# Interface variants of a nanobody against the DUF6948 domain-containing protein

Target, DUF6948 domain-containing protein (possibly one domain of it): MNIDDLTLGQIKQLQSVFAPTINKTHPMLGRRCLIRTYSAGVHIGDVVSIDQDGMGVHLKNALRLWQWKDGGLSLSAVANNGIKGGRLNKTGEIYLTNVIEFIPTTEDAEKTYVKFIED

Starting nanobody, numbered sequentially along the chain: QVQLQESGGGLVQAGGSLRLSCAASGSIDRSYRMGWYRQAPGKQRELLASISFTGYAIYADSVKDRFTISRDNAKNTVYLQINSLKPEDTAVYYCNSETVSYYSGEVDYWGQGTQVTVSS

Predicted complex (target, then binder):
């Protein structure tokens, strides 16, 4: 089919077929997230690519979170509220496998991480 | 498509300050990070600072004590406050928007640049 020959009705029909494909964009693509992996720990980074199965993730400007202090706070609390102590390292660009969850970070939380970045 | 317009450059004496602005328009919902770069004659373009839409800022070591990046999401504008300027800061300063989409992958957009000239 030559796309230049399509009518408006045919274009609308193709849009309904392609809409699920276009809307398959992962909701966290382009977000800065805290990422929990099965075996590669916890990272915070800009999500610039997600594999089709949702488990392979390319991060830029990434930090590795080794530990945090505040008595058993969940990773959701870390992402939303931040930390009062901990240890993070700059990992930069990293590709992660076996990703379990993405939790968008807040501006307030991000301000707390910067204080605990170690080289 | 993202359009970027820089402003705020000019001639300034050493020790002075400028605030650069970058207004973004177009398909800005796909922009996950905006930043400032500069390029002096005969040199490669270098990153100075970038900021995510949630406020996570990154600075080059060479400028982290003198430059501050900030973002006004309501105006779709990113600022670079540049203080204690030195003649070696003379360059064209470029705004950048890093975007990502399912179909295009990663695409960067650039402004036309604004000249900053620091006189002795």
């Amino acid at each position: 089919m030559n796309i230049d020959d399509l009518t408006l009705g045919q274009i609308k029909q193709l849009q309904s077929v392609f809409a699920p494909t276009i809307n398959k964009t992962h909701p966290m693509l382009g977000r800065r997230c805290l990422i929990r992996t099965y075996s590669a720990g916890v990272h915070i980074g800009d999500v610039v690519s997600i594999d089709q199965d949702g488990m392979g993730v390319h991060l830029k400007n990434a930090l590795r979170l080794w530990q945090w202090k505040d008595g058993g706070l969940s990773l959701s609390a870390v992402a939303n509220n931040g930390i009062k102590g901990g240890r993070l390292n700059k990992t930069g660009e990293i590709y992660l496998t076996n990703v379990i969850e993405f939790i968008p970070t807040t501006e307030d939380a991000e301000k707390t991480y910067v204080k605990f970045i170690e080289d | 498509q993202v359009q970027l317009q820089e402003s705020g450059g000019g001639l300034v004496q050493a020790g002075g300050s400028l605030r650069l602005s970058c207004a973004a328009s177009g398909s800005i919902d796909r922009s996950y990070r905006m930043g400032w770069y500069r390029q002096a004659p005969g040199k490669q373009r270098e990153l100075l600072a970038s900021i995510s839409f949630t406020g996570y800022a990154i600075y080059a070591d060479s400028v982290k004590d003198r430059f501050t990046i900030s973002r006004d999401n309501a105006k779709n504008t990113v600022y670079l406050q540049i203080n204690s300027l030195k003649p070696e800061d003379t360059a064209v300063y470029y705004c950048n928007s890093e975007t990502v989409s399912y179909y295009s992958g990663e695409v960067d957009y650039w402004g036309q640049g604004t000249q900053v000239t620091v006189s002795s």

Binding was never measured for any of these designs; both the structures and the effects described below were computed by a structure prediction model.

## CDR1, CDR2 and CDR3 contacts

The first variant, R33E/I58K/Y103L, was a much poorer predicted binder than the starting design, which remained the baseline. In CDR1 of the baseline, R33 formed a salt bridge with the target's D46 and packed against N61, although it also lay near the like-charged R32. I58 in CDR2 packed against N61 too, and Y103 in CDR3 rested on I22. With all three mutations, the model found no placement it could trust, so no new contacts can be described. Glutamate would have put a negative charge beside D46, which probably counted against it, but the three effects cannot be separated.

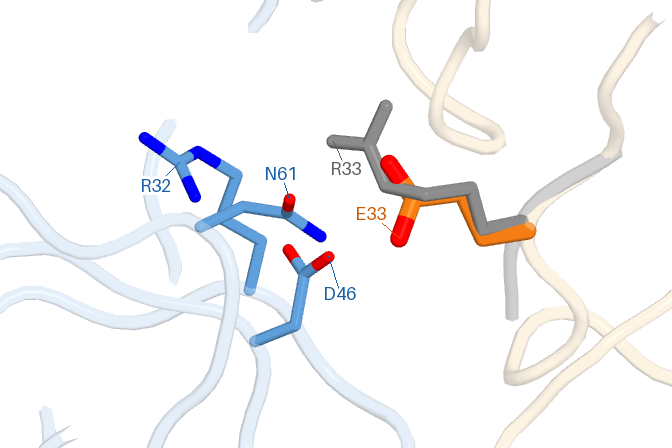
R33E, with the old side chain in gray, the new one in orange and the target's R32, D46 and N61 in blue. Throughout, dashed lines are the polar contacts of just the one model drawn; the text counts only contacts that most of the models share.

F53Q/V100F followed, and the modelled interface deteriorated severely; neither mutation was kept. F53 in CDR2 had packed on the target's R31, while V100 in CDR3 had packed on L29 and V48. The variant gave no reliable pose. Phenylalanine is much larger than valine, so crowding at position 100 is a plausible cause, though F53Q may have contributed.

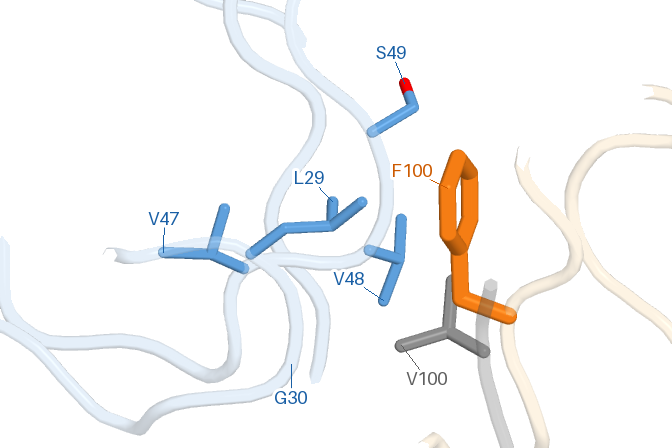
V100F beside the target's L29, G30, V47, V48 and S49.

## The CDR2 face

S52Q/G55K/Y56W was predicted to weaken binding greatly, and the baseline was unchanged. Y56 had been the substantial contact of the three, packing on the target's R32, L63 and E110. S52 only grazed R32, and G55 only grazed E107. None of the replacements was placed with confidence. All three enlarged the side chain, and the added bulk may have been hard to fit on this face. The opposite charges of K55 and the target's E107 were evidently not enough to rescue the combination.

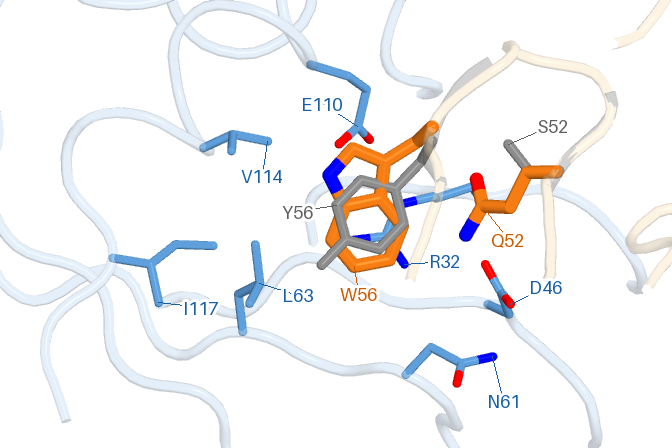
Y56W and S52Q, with the target's R32, D46, N61, L63, E110, V114 and I117.

In I58V/V100T, two small changes of side chain were predicted to be very harmful, and both were dropped. I58 had packed on the target's N61, and V100 on L29 and V48. The model could no longer settle the complex. Threonine is close to valine in size but carries a hydroxyl, so the likelier problem at position 100 was polarity against a greasy pair of target residues. The shorter V58 may also have cost some packing.

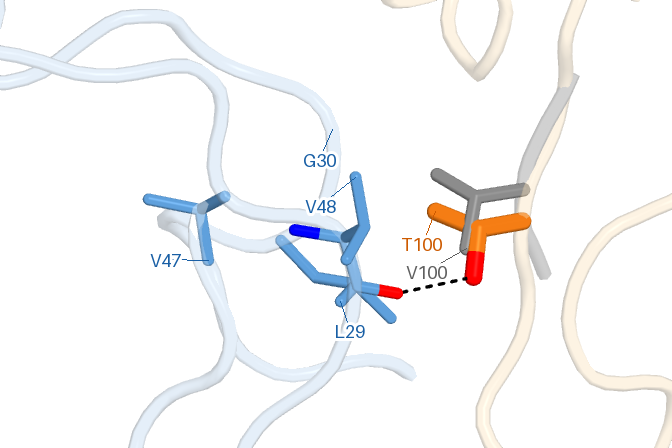
V100T facing the target's L29, G30, V47 and V48.

F53Y/Y102P brought a large predicted loss, leaving the baseline as it was. F53 had packed on the target's R31; Y102, in CDR3, made only marginal contact with the target's T25, L29 and Q52. No dependable pose emerged for the pair. Proline restricts the backbone, and may have disturbed the shape of CDR3, but the result does not show which mutation did the damage.

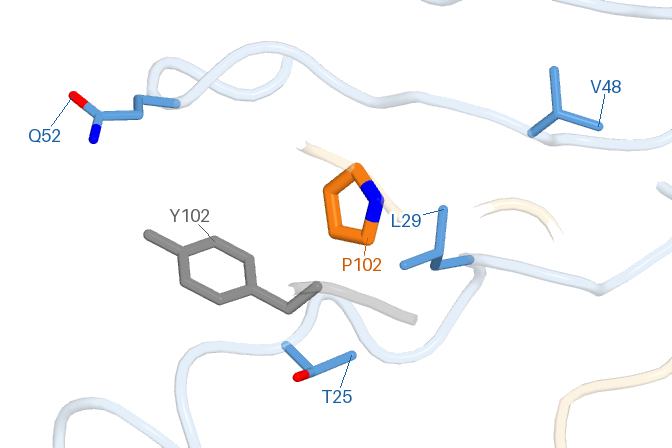
Y102P near the target's T25, L29, V48 and Q52.

## The CDR3 tip and its neighbours

Y56V/Y102L/E106F was also a far poorer predicted binder and was not carried forward. Its most consequential change was probably at E106, a CDR3 residue that had formed a salt bridge with the target's K60 while packing on V48. Phenylalanine cannot supply that charge. Y56V also shortened a side chain that had packed on R32, L63 and E110, whereas Y102 had touched the target only lightly. The variant's own contacts could not be read, as its pose was uncertain.

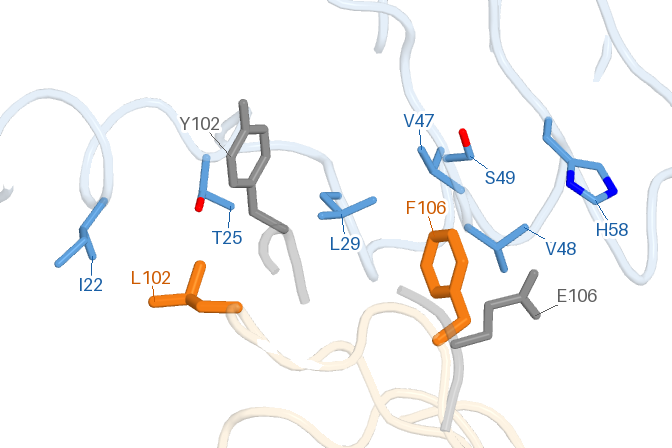
E106F and Y102L, with the target's I22, T25, L29, V47, V48, S49 and H58.

With F53N/Y102E/Y103L, the modelled interface improved, and the three mutations together became the new baseline. N53 gave up the packing on the target's R31 but hydrogen-bonded to the backbone of G30. E102 packed on T25 and L29, where the tyrosine had made only light contact. L103 lost the contact with I22 and made no steady one in its place. Elsewhere, the unchanged T54 gained hydrogen bonds to T105 and E110, and Y56 gained packing on V114. The new polar contacts in CDR2 probably helped, although the gain belongs to the set and cannot be assigned to one mutation.

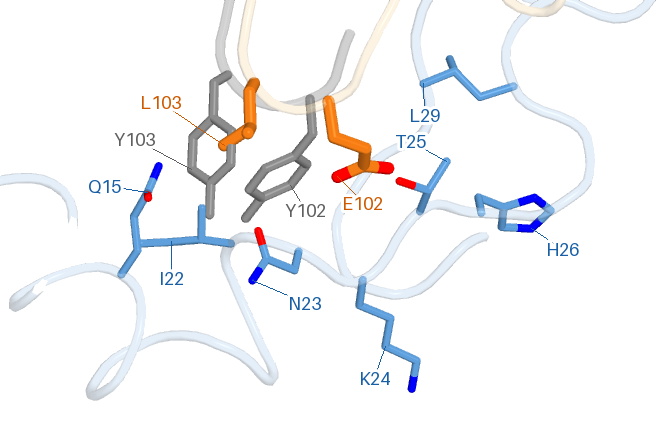
Y102E and Y103L around the target's Q15, I22, N23, K24, T25, H26 and L29.

R33E/I58K was then tested on this new baseline and was predicted to be very harmful, so R33 and I58 stayed. Their contacts were as before: R33 with the target's D46 and N61, close to R32, and I58 with N61. The model again failed to find a trustworthy arrangement. Lysine at position 58 would have replaced a hydrophobic contact with a charged, flexible chain, a likely handicap, but R33E was present as well.

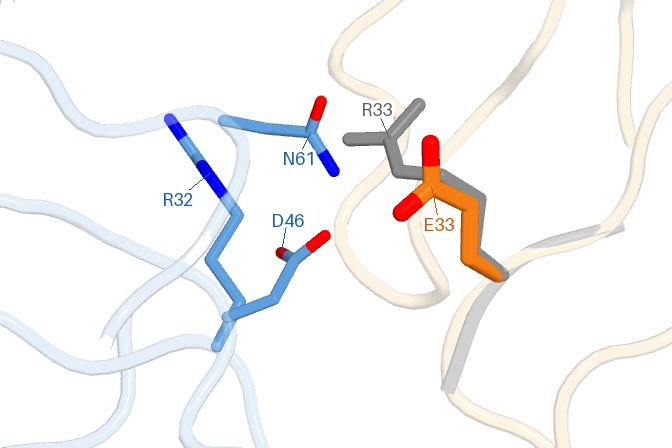
R33E on the new baseline, with the target's R32, D46 and N61.

## CDR1 and the base of CDR3

S31I/E98R was predicted to strengthen binding, and both mutations joined the baseline. Neither S31 in CDR1 nor E98 in CDR3 had made a steady target contact. Afterwards, I31 just reached the target's G30, and R98 lay near K60, a pairing of like charges that should be unfavourable if anything. These contacts do not explain the gain, and its cause remains open.

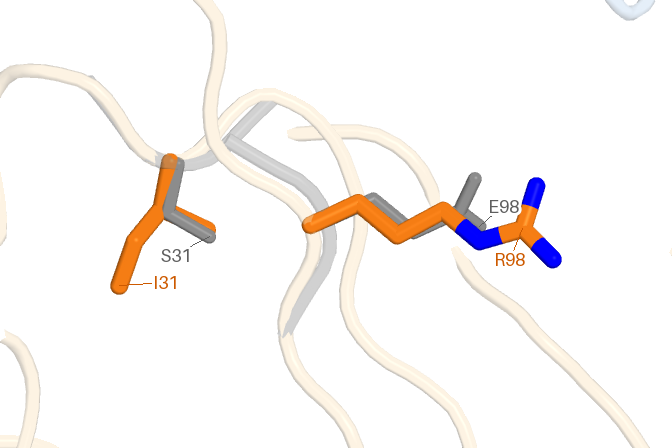
S31I and E98R, with no target residue close enough to be drawn.

R33E/M34R gave a further predicted gain and was carried forward. E33 exchanged the arginine's salt bridge with the target's D46 for an unfavourable closeness of like charges, but it formed a hydrogen bond to N61. R34, like M34 before it, had no steady target contact. In the framework, the unchanged R71 gained a salt bridge with the target's E107. Removing a positive charge from beside the target's R32 may have helped. R33E had twice appeared in failed combinations, both containing I58K, so its effect evidently depended on its companions or on the background.

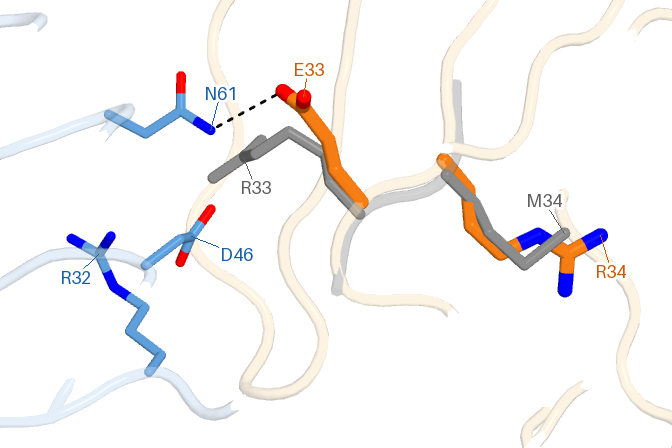
R33E and M34R, with the target's R32, D46 and N61.

## Y56, I58 and E106

Y56F/E106D was a much poorer predicted binder despite the modest chemistry of its changes, and the baseline stood. F56 retained the tyrosine's packing on the target's R32, N61 and L63 and added I117. D106 kept the salt bridge with K60 but lost the packing on V48. V100 gained contact with G30, while E102 lost its packing on T25 and its hydrogen bond to the backbone of H26. Aspartate is shorter than glutamate, so it may have held K60 only at the expense of the surrounding CDR3 contacts. The loss of the tyrosine hydroxyl could also have mattered.

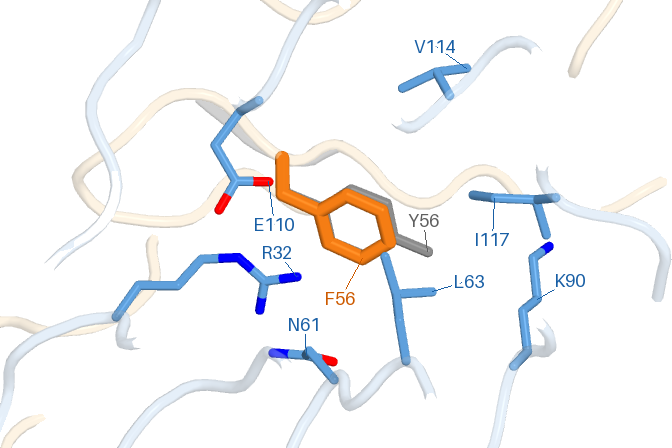
Y56F among the target's R32, N61, L63, K90, E110, V114 and I117.

For Y32H/Y56K/I58K, the predicted loss was again large, and no mutation was retained. The variant altered three packing residues at once: Y32, against the target's G30, D46 and V48; Y56, against R32, N61 and L63; and I58, against N61. Their replacements had no well-defined positions. K56 would have brought a positive charge towards R32 in place of an aromatic ring, a probable source of trouble, though not separable from the other two changes.

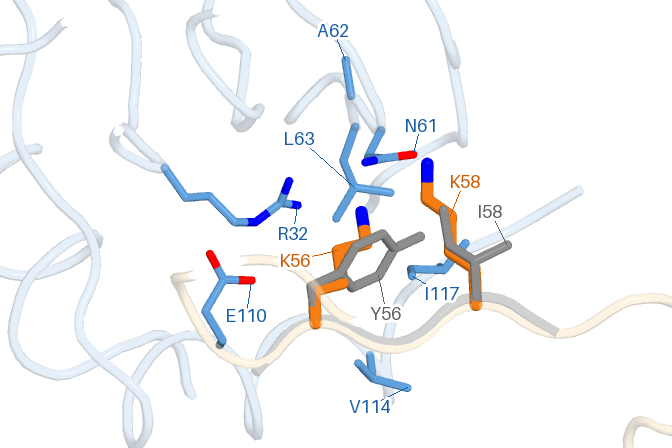
Y56K and I58K, with the target's R32, N61, A62, L63, E110, V114 and I117.

## CDR1 against the target strands

R30F/Y32D was predicted to weaken binding greatly, so R30 and Y32 were kept. R30 had done little more than brush the target's T25, but Y32 had packed on G30, D46 and V48. The pose of the variant could not be trusted. Aspartate would have replaced a broad aromatic surface with a small negative group near D46, which makes Y32D the more likely culprit; R30F was not tested alone.

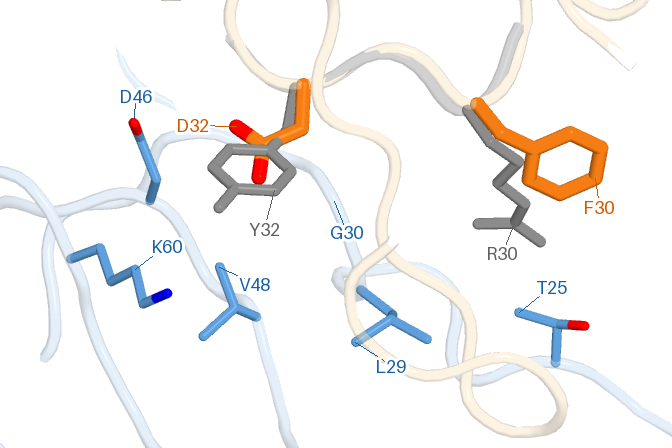
Y32D and R30F, with the target's T25, L29, G30, D46, V48 and K60.

E33G/S52L/T54E was another severe predicted loss, and the baseline did not change. E33 had hydrogen-bonded to the target's N61, a contact that glycine, lacking a side chain, could not make. S52 lightly touched R32 and D46. T54 had hydrogen bonds to T105 and E110 and also packed on T105. The model offered no convincing pose for the replacements. A glutamate at position 54 would have faced the like charge of E110, which may have been costly.

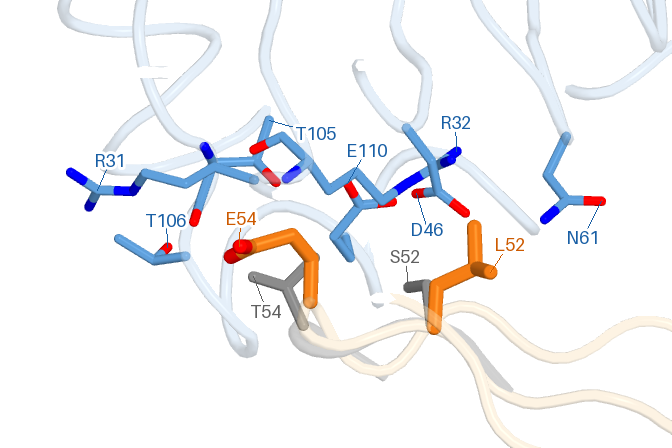
T54E and S52L, with the target's R31, R32, D46, N61, T105, T106 and E110.

With E33S/E106F, the modelled interface deteriorated sharply, and E33 and E106 were both retained. The first had bonded to the target's N61 despite its proximity to D46; the second had combined a salt bridge to K60 with packing on V48. Neither new residue could be placed reliably. Replacing the acid at position 106 with a neutral ring would have left K60 without its charged partner, the simplest reading of the loss, though E33S may have added to it.

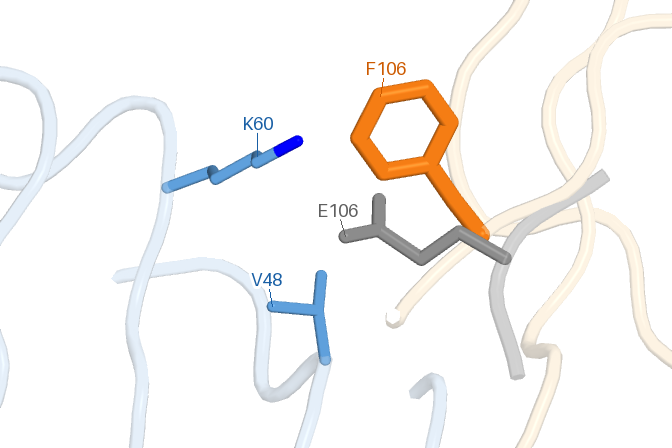
E106F facing the target's V48 and K60.

E33Q/V100A/E106L was predicted to be very harmful and was set aside. Glutamine can still form hydrogen bonds, so E33Q was the mildest of the changes on paper. V100A trimmed the side chain that had packed on the target's L29 and V48, and E106L removed the charge that had paired with K60. No confident complex was obtained. The lost charge is again a reasonable explanation, but the smaller alanine may have weakened the interface as well.

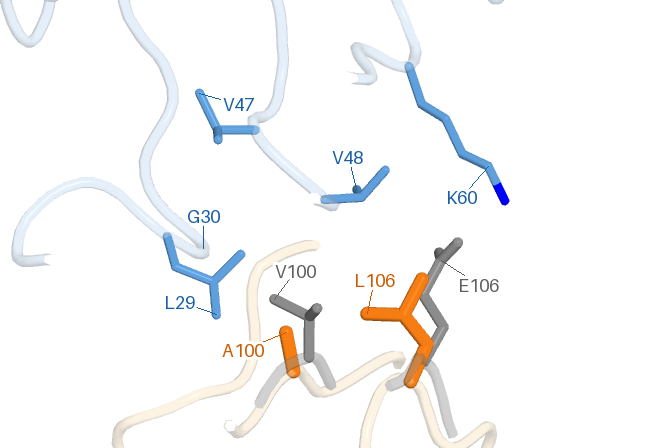
E106L and V100A, with the target's L29, G30, V47, V48 and K60.

## The core of CDR3

V100I/E106S was a far poorer predicted binder, and the baseline was kept. Here the model did give a readable complex, but the pose had shifted. I100 still packed on the target's L29 and V48, whereas S106 merely grazed K60 and no longer had the salt bridge or the contact with V48. E102 lost its packing on T25 and L29 and its hydrogen bond to the backbone of H26. Since the packing at position 100 survived, losing the acid at 106 seems the likelier cause, though the extra bulk of isoleucine could have contributed to the shift.

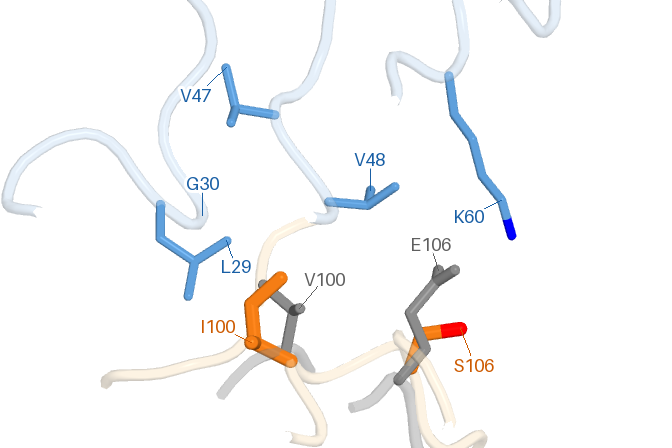
V100I and E106S, with the target's L29, G30, V47, V48 and K60.

E33K/N53W/S101D brought a large predicted loss, and none of its mutations was adopted. E33 had bonded to the target's N61, N53 to the backbone of G30, and S101 had lightly touched L29. The variant had no dependable pose. Tryptophan is far bulkier than asparagine and could not be expected to reproduce its polar contact. K33 would also have restored a positive charge near R32, but the individual contributions remain unknown.

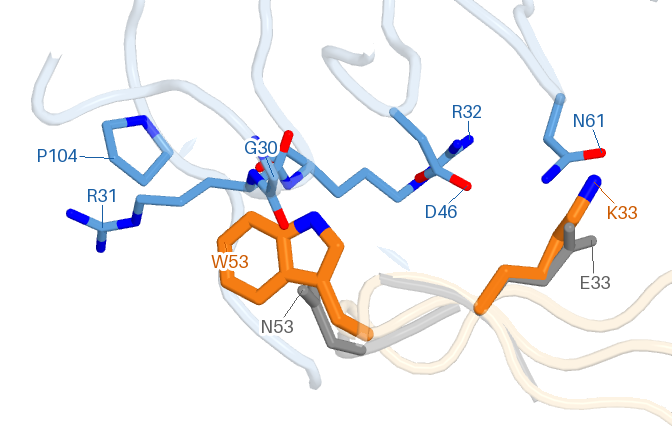
N53W and E33K, with the target's G30, R31, R32, D46, N61 and P104.

The best design overall was therefore the baseline carrying S31I, R33E, M34R, F53N, E98R, Y102E and Y103L, a much better predicted binder than the starting nanobody.

Final design: QVQLQESGGGLVQAGGSLRLSCAASGSIDRIYERGWYRQAPGKQRELLASISNTGYAIYADSVKDRFTISRDNAKNTVYLQINSLKPEDTAVYYCNSRTVSELSGEVDYWGQGTQVTVSS

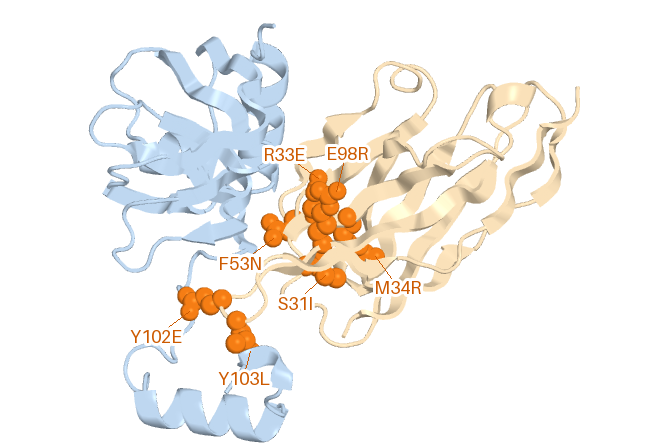
The whole final complex, with the target in pale blue, the binder in pale orange and the side chains that differ from the start as orange spheres.

## What this target wants from a binder

The predictions favored a compact hydrophobic contact from CDR3 beside an acidic one. V100 met the target's L29 and V48, and every replacement tried there, whether larger, smaller or polar, belonged to a failed combination. E106 paired with K60 and packed on V48. Its aspartate, serine, leucine and phenylalanine substitutes all came with large losses, so both the charge and the length of glutamate appear worth keeping. Each was tested alongside other mutations.

Around the target's strands, the predictions favored aromatic side chains at Y32 and Y56 and a hydrophobic one at I58. Lysine at 58 failed in every combination, and even valine fared badly with V100T. Tryptophan, phenylalanine, valine and lysine were all found in losing variants at position 56, which argues for leaving the tyrosine alone.

Polar side chains suited the edges. N53 reached the backbone of G30, T54 bonded to T105 and E110, and E102 met the loop at T25, H26 and L29. Polarity alone was no guarantee, since F53Q failed alongside V100F. Glutamate at position 33 was favored only in the later background with M34R; it bonded to N61 despite lying near D46, and replacing it never helped. R71 added a salt bridge with E107.

The patterns to avoid are bulk or polarity at V100, loss of the acid at E106, lysine at I58 and added negative charge opposite E110. The benefit of S31I/E98R should be treated as an unexplained prediction, not as a rule about contacts.